What Makes a Nanobody Fit the PadR N-Terminal Domain: Questions and Answers

The target is the transcription regulator PadR N-terminal domain-containing protein, from Bacillota.

Target sequence: MNCDEIVSGLILEFRRGTLIMVVLAQLNKPMYGYSLIKELEGKGISIEGNTLYPLLRRLESQGLLKSEWETDETKPRKYYIITEDGKLVYKKIKAHWEKFSQSINALMEVE

Starting nanobody design, numbered sequentially along the chain: DVQLVESGGGLVQPGGSLRLSCAASESIESIDTLAWYRQGPGEQRELVAVINIDGDTYYADSVKGRFTISRDNAKNMVYLLMSNLRPEDTAVYYCNRGDEKPWGQGTQVTVSS

The predicted pose of the binder on its target:
């Protein structure tokens, strides 16, 4: 039995929903995907581009983010920012997370 | 350093088509932004088309609908398919990681009747 591999796999299953909240929270200002990866790493959340970019695309297709090409600078880059609908959704999912995490913590203390 | 070498330019008549190639000396798989630029006689270099790591594209208004950028990560290649070419598309075309030095020698495209 490889405990570390099992734990790693279970942590990955846990991360998906919480990444959405964190991404929406960070995009209250325009950010590149690369800048977002670095920002999350600085806060202890390691994510690779092959995970982040599909998530950004999905959130944009749902109307929670929008993106723009910035080409006025010497290096063209795509920025992402939360939409008004995204802000509403973020507020609601954050409230649900707060209640859910309290419930989970309470359940984990039962022996 | 990644070296980008342009090729595929030539002389073509108005309305014609041409495909430019950009060969990279190293893997482009992790490169976020790859772009084609062009510089006409006596003009400043201008952005033509961009493709990012997830395949999203941008085109200058002057070429939108006529040019197609693509990337082939397995072959370390970036392409620019140019169709319905016009005399004003005459320029040296450059492939770059977003306006970073050094620039390659470029490939000349000349559209003339």
């Amino acid at each position: 039995m490889n405990c570390d591999e099992i734990v790693s796999g279970l942590i990955l299953e846990f991360r998906r929903g919480t990444l959405i909240m964190v991404v929406l929270a960070q995009l209250n200002k325009p950010m590149y995907g690369y800048s977002l990866i670095k920002e999350l790493e600085g806060k202890g959340i390691s994510i690779e581009g092959n995970t982040l970019y599909p998530l950004l695309r999905r959130l944009e297709s749902q109307g929670l983010l929008k993106s723009e090409w910035e080409t006025d600078e010497t290096k063209p880059r795509k920025y992402y920012i939360i939409t008004e609908d995204g802000k509403l959704v973020y507020k609601k999912i954050k409230a649900h997370w707060e209640k859910f995490s309290q419930s989970i913590n309470a359940l984990m203390e039962v022996e | 350093d990644v070296q980008l070498v342009e090729s595929g330019g030539g002389l073509v008549q108005p309305g014609g088509s041409l495909r430019l190639s950009c060969a990279a000396s190293e893997s482009i798989e992790s490169i976020d932004t790859l772009a084609w630029y062009r510089q006409g006689p006596g003009e400043q270099r201008e952005l033509v088309a961009v493709i990012n790591i997830d395949g999203d594209t941008y085109y200058a208004d002057s070429v939108k609908g006529r040019f197609t950028i693509s990337r082939d990560n397995a072959k370390n290649m970036v392409y620019l398919l140019m169709s319905n070419l016009r005399p004003e598309d005459t320029a040296v075309y450059y492939c770059n990681r977003g306006d970073e030095k050094p620039w390659g020698q470029g490939t000349q495209v000349t559209v003339s009747s």

Every structure and binding effect described here is computed from predicted models; none has been measured in an experiment.

What happens when the starting design takes four mutations at once: in CDR2, valine 50 to glutamate, asparagine 52 to aspartate and aspartate 54 to tyrosine, and in CDR3, aspartate 99 to leucine? The combination is predicted to impair binding, so the starting design stays the working design. Val50 packs against the target's Trp69 and Pro76, Asn52 against Trp69, and Asp99 against Thr74, while Asp54 forms a salt bridge with Arg57. The variant's own placement is too uncertain to read new contacts from. A likely factor is charge: tyrosine cannot replace the salt bridge to Arg57, though four simultaneous mutations cannot be told apart.

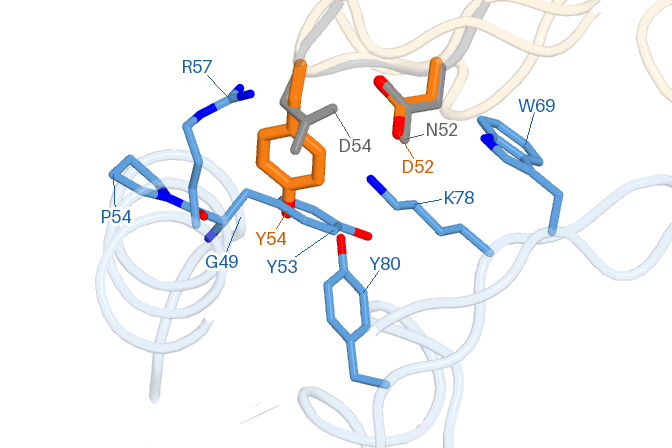
Aspartate 54 to tyrosine and asparagine 52 to aspartate, laid onto the earlier design's pose, with the old side chains gray, the new ones orange and target residues including Tyr53, Arg57 and Trp69 blue. Here and below, any dashes link polar atoms that lie close in one sampled model; only those that persist from model to model count as bonds in the text.

Is tyrosine 58 to glutamate, a single mutation in CDR2, a good exchange? Predicted affinity is lower, and the tyrosine is kept. Tyr58 lies over the target's Trp69 and Thr71. The glutamate has no reliably modelled position, but it lacks the aromatic ring that suits a neighbor like Trp69, which probably accounts for some of the loss.

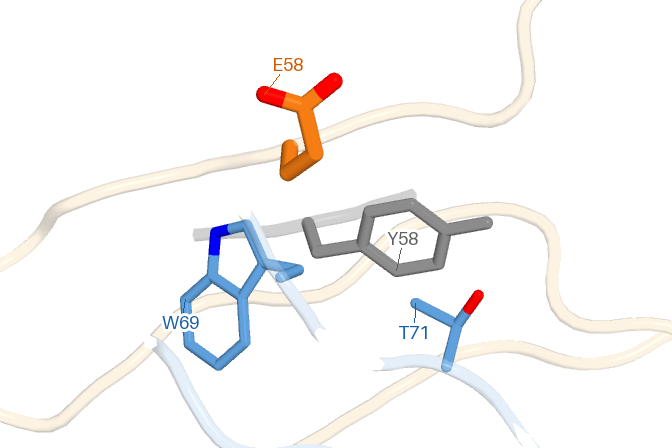
Tyrosine 58 to glutamate, with the target's Trp69 and Thr71.

Does a greasy side chain do better at position 58, if isoleucine replaces the tyrosine while aspartate 56, also in CDR2, becomes glutamine? This pair comes out behind in the prediction, and neither mutation is carried forward. Asp56 forms salt bridges with the target's Arg57 and Lys78; Tyr58 covers Trp69 and Thr71. The new contacts cannot be read with confidence. Glutamine is neutral, so it cannot keep the salt bridges, a probable contributor, but the trial does not separate it from the loss of the tyrosine.

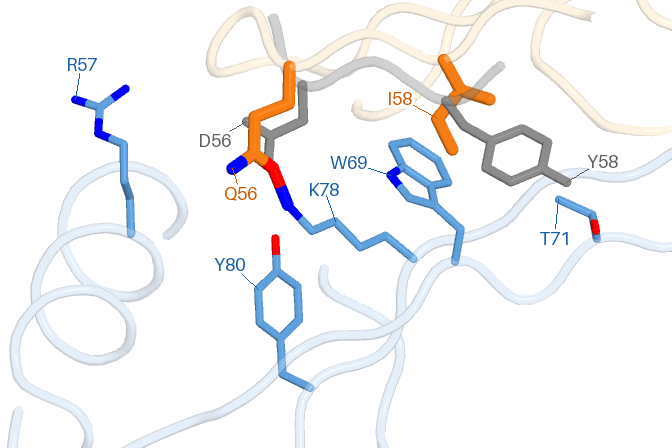
Aspartate 56 to glutamine and tyrosine 58 to isoleucine, with the target's Arg57, Trp69, Thr71, Lys78 and Tyr80.

What if three loops change by one residue each: aspartate 32 to glutamate in CDR1, aspartate 54 to glycine in CDR2 and glycine 98 to arginine in CDR3? The modelled interface improves, and all three mutations enter the working design. Glu32 now hydrogen-bonds to the target's Tyr53, which Asp32 only grazed. Gly54 gives up the salt bridge to Arg57 but keeps its backbone hydrogen bond there. Arg98 packs on Lys75 and Arg77 and hydrogen-bonds to the backbone of Lys75 and Pro76, where glycine made only slight contact. The added contacts may outweigh the lost salt bridge, even with Arg98 sitting near the like-charged Arg77. The share of each mutation is unknown.

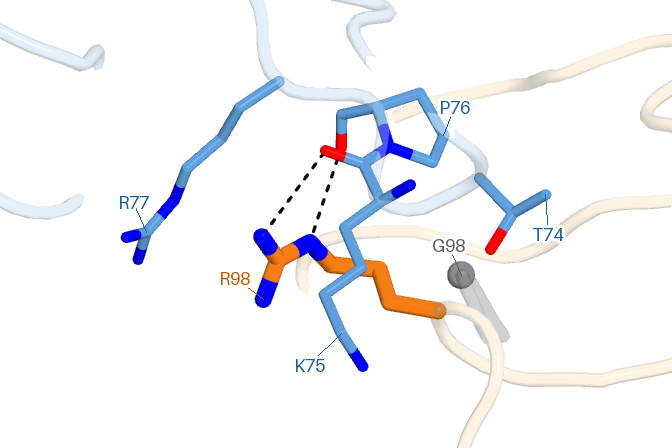
Glycine 98 to arginine, with the target's Thr74, Lys75, Pro76 and Arg77.

Can larger side chains fill the interface better, with valine 50 to tryptophan and asparagine 52 to glutamine in CDR2, and aspartate 99 to glutamine in CDR3? The set is predicted to bind much worse, and the working design is unchanged. Val50 touches Trp69 and Pro76 on the target, Asn52 touches Trp69, and Asp99 hydrogen-bonds to Thr74 and, through its backbone, to Lys75. No dependable contacts can be assigned to the replacements. Tryptophan is far bulkier than valine, so crowding is a plausible cause, though not one this trial isolates.

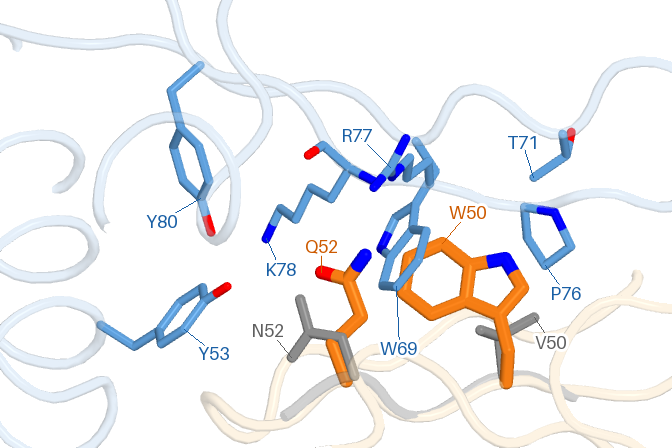
Valine 50 to tryptophan and asparagine 52 to glutamine, laid onto the earlier design's pose, with target residues including Trp69, Pro76 and Lys78.

How does CDR2 respond to asparagine 52 to proline, glycine 54 to phenylalanine and aspartate 56 to alanine together? Predicted affinity is much lower, and all three are dropped. In the working design Asn52 packs on the target's Trp69, Gly54 makes a backbone hydrogen bond to Arg57, and Asp56 holds salt bridges to Arg57 and Lys78 plus a hydrogen bond to Tyr80. The variant's interface is not modelled reliably. Alanine has neither charge nor polar groups in its side chain, so losing Asp56's interactions probably contributes.

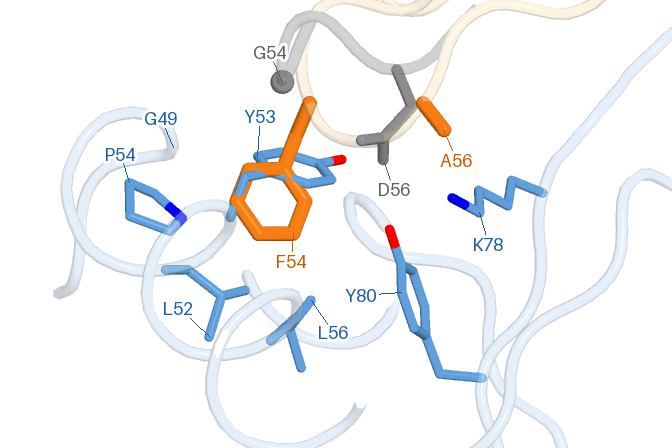
Glycine 54 to phenylalanine and aspartate 56 to alanine, laid onto the earlier design's pose, with target residues including Tyr53, Lys78 and Tyr80.

How much does the side chain at position 58 matter, if tyrosine 58 in CDR2 becomes glycine and nothing else changes? Enough that binding is predicted to be worse, so Tyr58 stays. The tyrosine covers the target's Trp69 and Thr71, and glycine has no side chain with which to do so. That missing surface is the simplest explanation, although the variant's exact placement is uncertain.

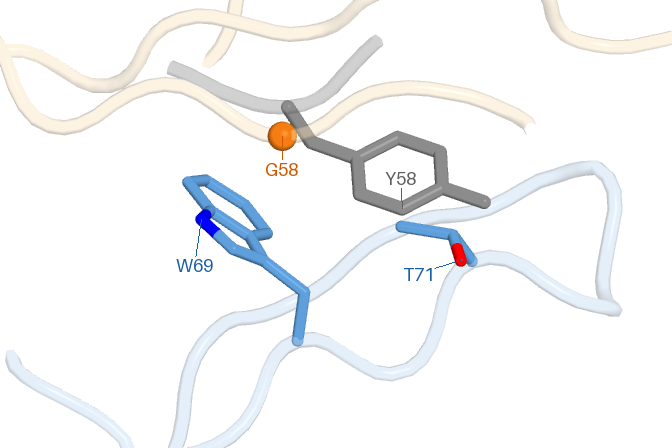
Tyrosine 58 to glycine, with the target's Trp69 and Thr71.

Would a polar residue serve at position 50, with valine 50 in CDR2 changed to glutamine alone? The mutation is predicted to impair binding and is not kept. Val50 is a compact, nonpolar side chain resting against Trp69 and Pro76 of the target. Glutamine is longer and polar, probably a poorer match for those two neighbors, but its modelled position is not firm enough to show how it sits.

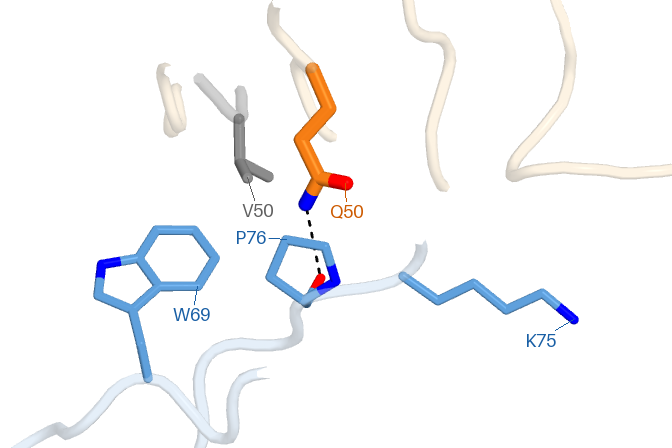
Valine 50 to glutamine, with the target's Trp69, Lys75 and Pro76.

What becomes of the design when glutamate 32 turns to tryptophan and threonine 33 to serine in CDR1, aspartate 56 to lysine in CDR2, and arginine 98 to leucine in CDR3? It comes out far behind in the prediction, and the working design stands. Glu32 hydrogen-bonds to the target's Tyr53, Thr33 only brushes Pro76, Asp56 pairs with Arg57 and Lys78, and Arg98 reaches Lys75, Pro76 and Arg77. The new contacts are unresolved. Lysine 56 would set a positive charge where a negative one had faced two positive target residues, a likely penalty within a mixed result.

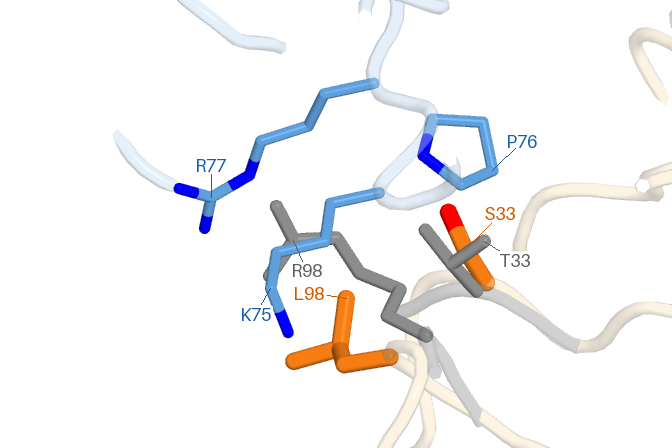
Arginine 98 to leucine and threonine 33 to serine, laid onto the earlier design's pose, with the target's Lys75, Pro76 and Arg77.

What follows from reversing the charge in CDR3, arginine 98 to aspartate, together with threonine 57 to isoleucine in CDR2? Predicted affinity is higher, and both mutations are carried forward. The contact list hardly advertises this: Asp98 only skims the target's Lys75, Ile57 loses a backbone hydrogen bond to Trp69, and Tyr37 and Asp99 let go of Thr74. Asp56 does gain packing on Trp69. One possible reason is that an acid suits the positive charges of Lys75 and Arg77 better than arginine does, but the two mutations are not separated.

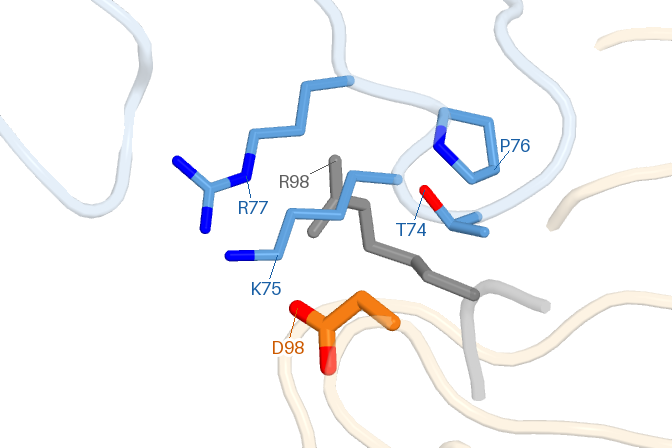
Arginine 98 to aspartate, with the target's Thr74, Lys75, Pro76 and Arg77.

Can CDR2 accept asparagine 52 to glycine, isoleucine 57 to proline and tyrosine 58 to threonine? This trio is predicted to bind much worse, and none of it is retained. Asn52 and Tyr58 both pack on the target's Trp69, Tyr58 also meets Thr71, and Ile57 has only marginal contact with Trp69. The replacement contacts are not reliably placed. Glycine and threonine are smaller than the residues they replace, so reduced cover over Trp69 is a reasonable inference.

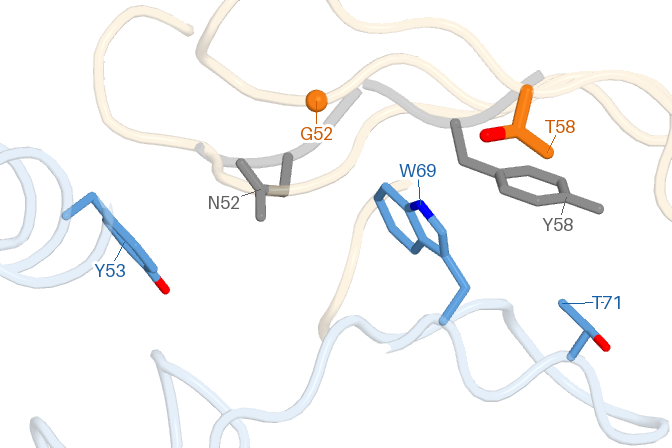
Tyrosine 58 to threonine and asparagine 52 to glycine, with the target's Tyr53, Trp69 and Thr71.

Do two mild changes in CDR2, isoleucine 53 to valine and aspartate 56 to glutamine, leave binding intact? They do not: the modelled interface deteriorates, and both are set aside. Val53 still packs on the target's Tyr53, as Ile53 did. Gln56 keeps its packing on Lys78 and a hydrogen bond to Tyr80, but loses the salt bridges to Arg57 and Lys78 and the contact with Trp69. The missing negative charge is the likelier culprit, though the slightly smaller valine could also play a part.

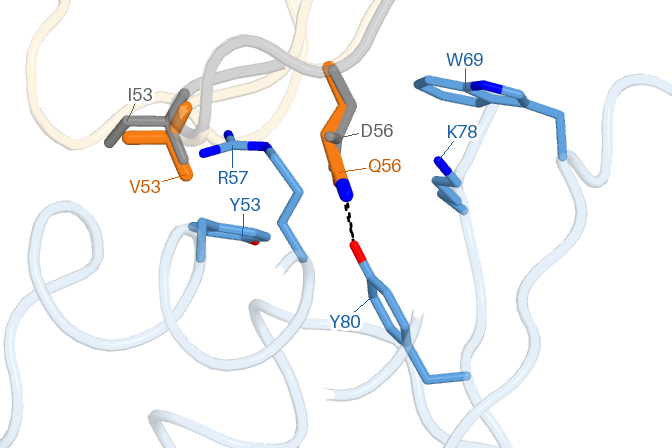
Aspartate 56 to glutamine and isoleucine 53 to valine, with the target's Tyr53, Arg57, Trp69, Lys78 and Tyr80.

Does glutamate 100 in CDR3 matter, if it alone becomes asparagine? Predicted affinity is essentially unchanged, and the working design keeps the glutamate. Neither residue has a lasting contact with the target in these models, which fits the neutral outcome.

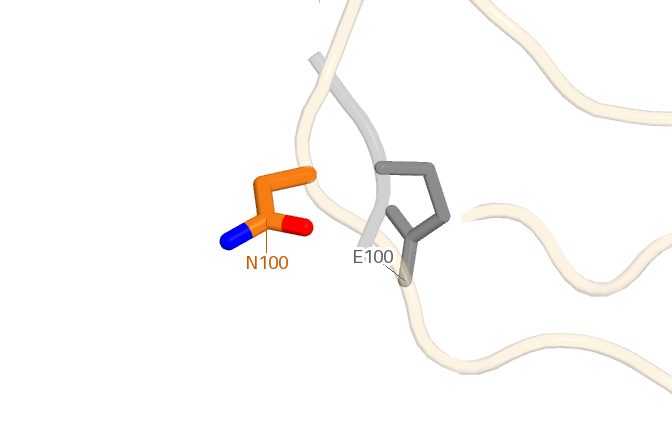
Glutamate 100 to asparagine, with the old binder laid onto the new pose and no target residue close enough to be drawn.

What do asparagine 52 to aspartate, glycine 54 to arginine and isoleucine 57 to leucine do together in CDR2? They are predicted to impair binding severely, and the working design remains as it was. Asp52 still packs on the target's Trp69, and Leu57 even gains a backbone hydrogen bond to it. Arg54, however, packs on Tyr53 in place of Gly54's backbone hydrogen bond to Arg57, and Asp56 loses its contacts with Trp69 and Tyr80. Bringing another positive charge into the neighborhood of Arg57 may be part of the cost.

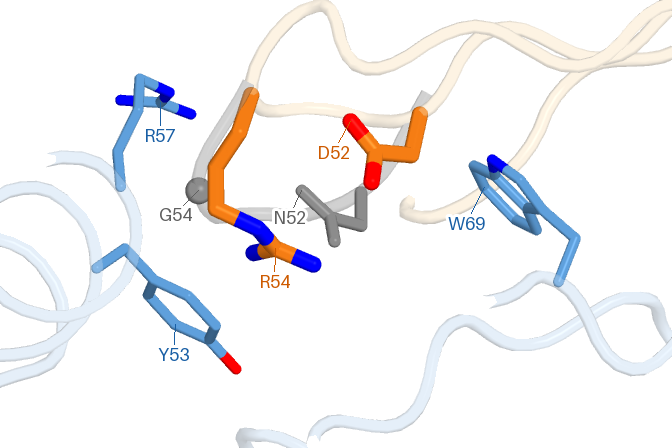
Glycine 54 to arginine and asparagine 52 to aspartate, with the target's Tyr53, Arg57 and Trp69.

Does more aromatic surface help, with glutamate 32 to tyrosine and threonine 33 to phenylalanine in CDR1, isoleucine 57 to tyrosine in CDR2, and aspartate 98 to glutamate in CDR3? The group comes out far behind in the prediction and is not adopted. Glu32 packs on the target's Tyr34 and hydrogen-bonds to Tyr53; Thr33, Ile57 and Asp98 make only light contact with Pro76, Trp69 and Lys75. The variant's contacts are unclear. Three small or medium residues gain bulky rings, so crowding is possible, but no single mutation can be blamed.

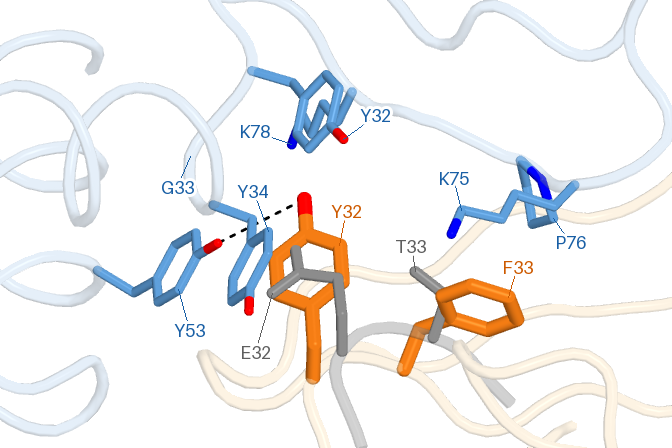
Glutamate 32 to tyrosine and threonine 33 to phenylalanine, with target residues including Tyr34, Tyr53 and Pro76.

How does glutamate at position 58 fare in new company: isoleucine 53 to leucine and tyrosine 58 to glutamate in CDR2, with arginine 97 to asparagine and glutamate 100 to asparagine in CDR3? The combination is predicted to improve binding, and all four mutations join the working design. Leu53 keeps the packing on the target's Tyr53, and Glu58 still packs on Trp69 but no longer on Thr71. Neither asparagine makes a steady contact. In CDR1, Ser30 and Glu32 gain contacts with Tyr32 and Tyr34. Glutamate 58 alone did worse in the starting design, so its effect here depends on its surroundings or is offset by its companions; the contacts do not say which.

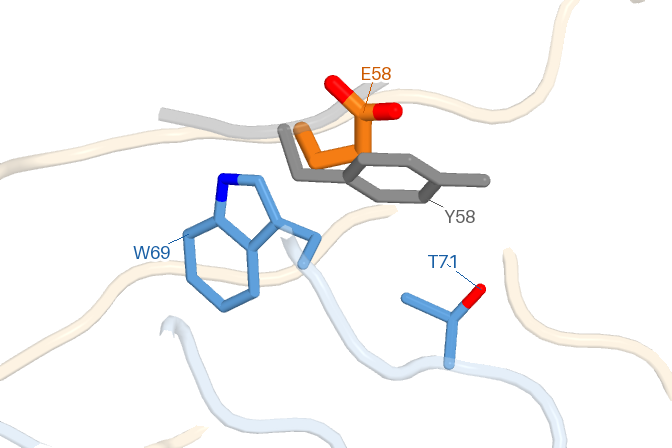
Tyrosine 58 to glutamate, with the target's Trp69 and Thr71.

Can a residue that does not touch the target still count, if lysine 101 in CDR3 becomes alanine? Yes, in the model: predicted affinity is higher, and Ala101 is carried forward. Neither lysine nor alanine has a steady contact of its own. Nearby, Asp98 gains packing on the target's Pro76 and Arg77 and a backbone hydrogen bond to Arg77. The effect therefore looks indirect, and the contacts do not show how it arises.

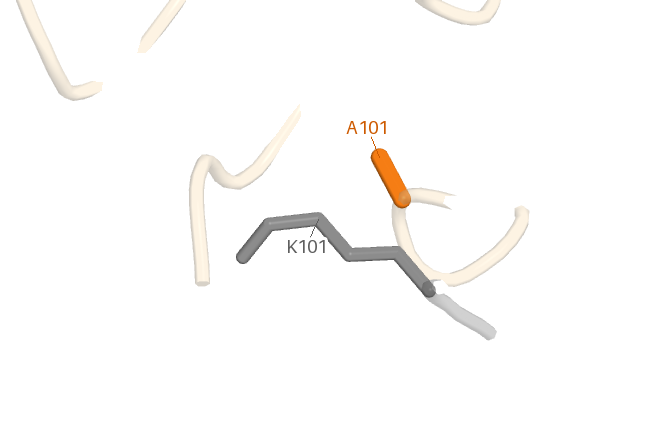
Lysine 101 to alanine, with no target residue close enough to be drawn.

What if CDR1 takes serine 30 to tyrosine and threonine 33 to tyrosine, while CDR2 takes glycine 55 to glutamine and glutamate 58 to phenylalanine? This set is predicted to bind far worse, and the working design is kept. Phe58 packs on both Trp69 and Thr71 of the target, yet Tyr30 loses Tyr34, and Tyr33 exchanges its contacts with Pro76 for others at Arg77 and Lys78. Glu32 loses its hydrogen bond to the backbone of Tyr34, and Asn52 loses Trp69. The bulk of the new tyrosines may be what shifts CDR1, but the trial cannot prove it.

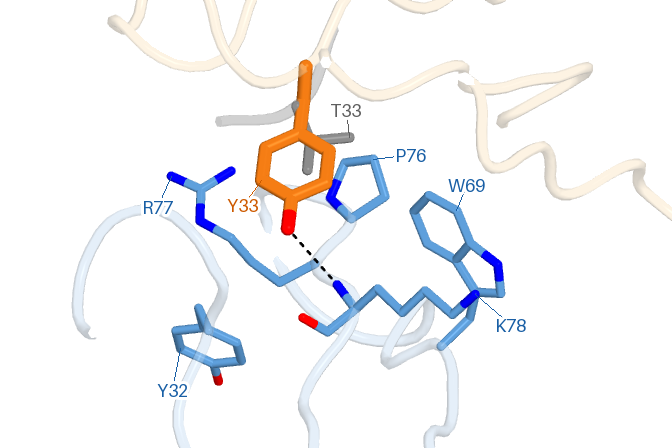
Threonine 33 to tyrosine, with the target's Tyr32, Trp69, Pro76, Arg77 and Lys78.

Is CDR1 improved by glutamate 29 to serine and serine 30 to phenylalanine? Predicted affinity is much lower, and neither mutation is accepted. Phe30 still packs on the target's Tyr34, as Ser30 did, and position 29 has no steady contact before or after. The visible losses lie in CDR3, where Asp98 gives up Lys75 and Pro76, and Asn100 its hydrogen bond to Thr74. Why changes in CDR1 should cost contacts there is not clear from the model.

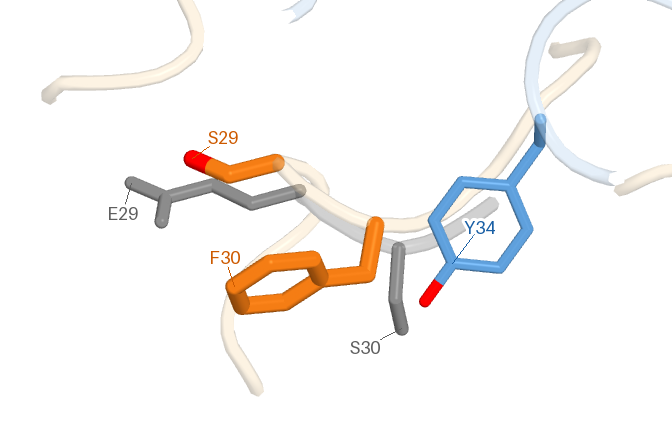
Serine 30 to phenylalanine and glutamate 29 to serine, with the target's Tyr34.

The best design overall is therefore the one that gained Ala101, and it is predicted to bind far better than the start, with moderate confidence in its modelled interface.

Final design: DVQLVESGGGLVQPGGSLRLSCAASESIESIETLAWYRQGPGEQRELVAVINLGGDIEYADSVKGRFTISRDNAKNMVYLLMSNLRPEDTAVYYCNNDDNAPWGQGTQVTVSS

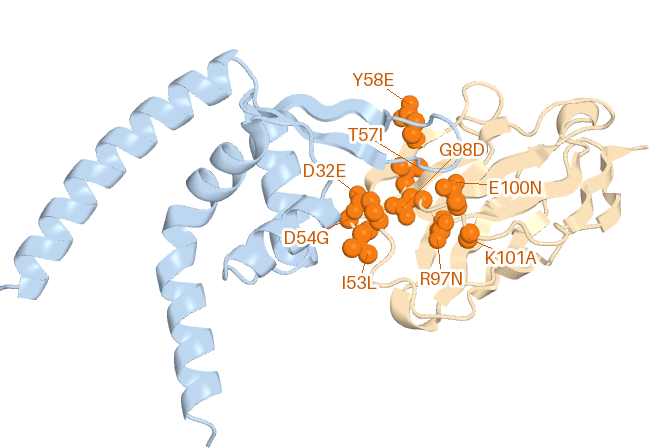
The whole final complex, with the target pale blue, the binder pale orange and the side chains that differ from the start shown as orange spheres.

What, then, does this target want from a binder? The predictions favor a compact, nonpolar residue at position 50, against Trp69 and Pro76: glutamine alone did worse, and glutamate and tryptophan failed in company. They favor aspartate at 56, facing Arg57 and Lys78; glutamine, alanine and lysine all appeared in losing sets, though never alone. Asparagine 52, beside Trp69, was likewise never bettered, but never tested by itself.

Position 58 depends on context. Tyrosine beat glutamate and glycine in single exchanges, yet glutamate belongs to the best design. At 53, leucine or isoleucine serves against Tyr53. At 54, glycine keeps a backbone hydrogen bond to Arg57, while larger residues appeared only in losing sets.

In CDR1, the predictions favor glutamate at 32, near Tyr34 and Tyr53, and small residues at 30 and 33; aromatic replacements came only with losing combinations. In CDR3, aspartate at 98 suits the positive Lys75 and Arg77, and alanine at 101 helps without touching the target. What to avoid, with the doubt that combined mutations leave, is added positive charge near Arg57 and Lys78, lost cover over Trp69, and bulk where small residues already fit.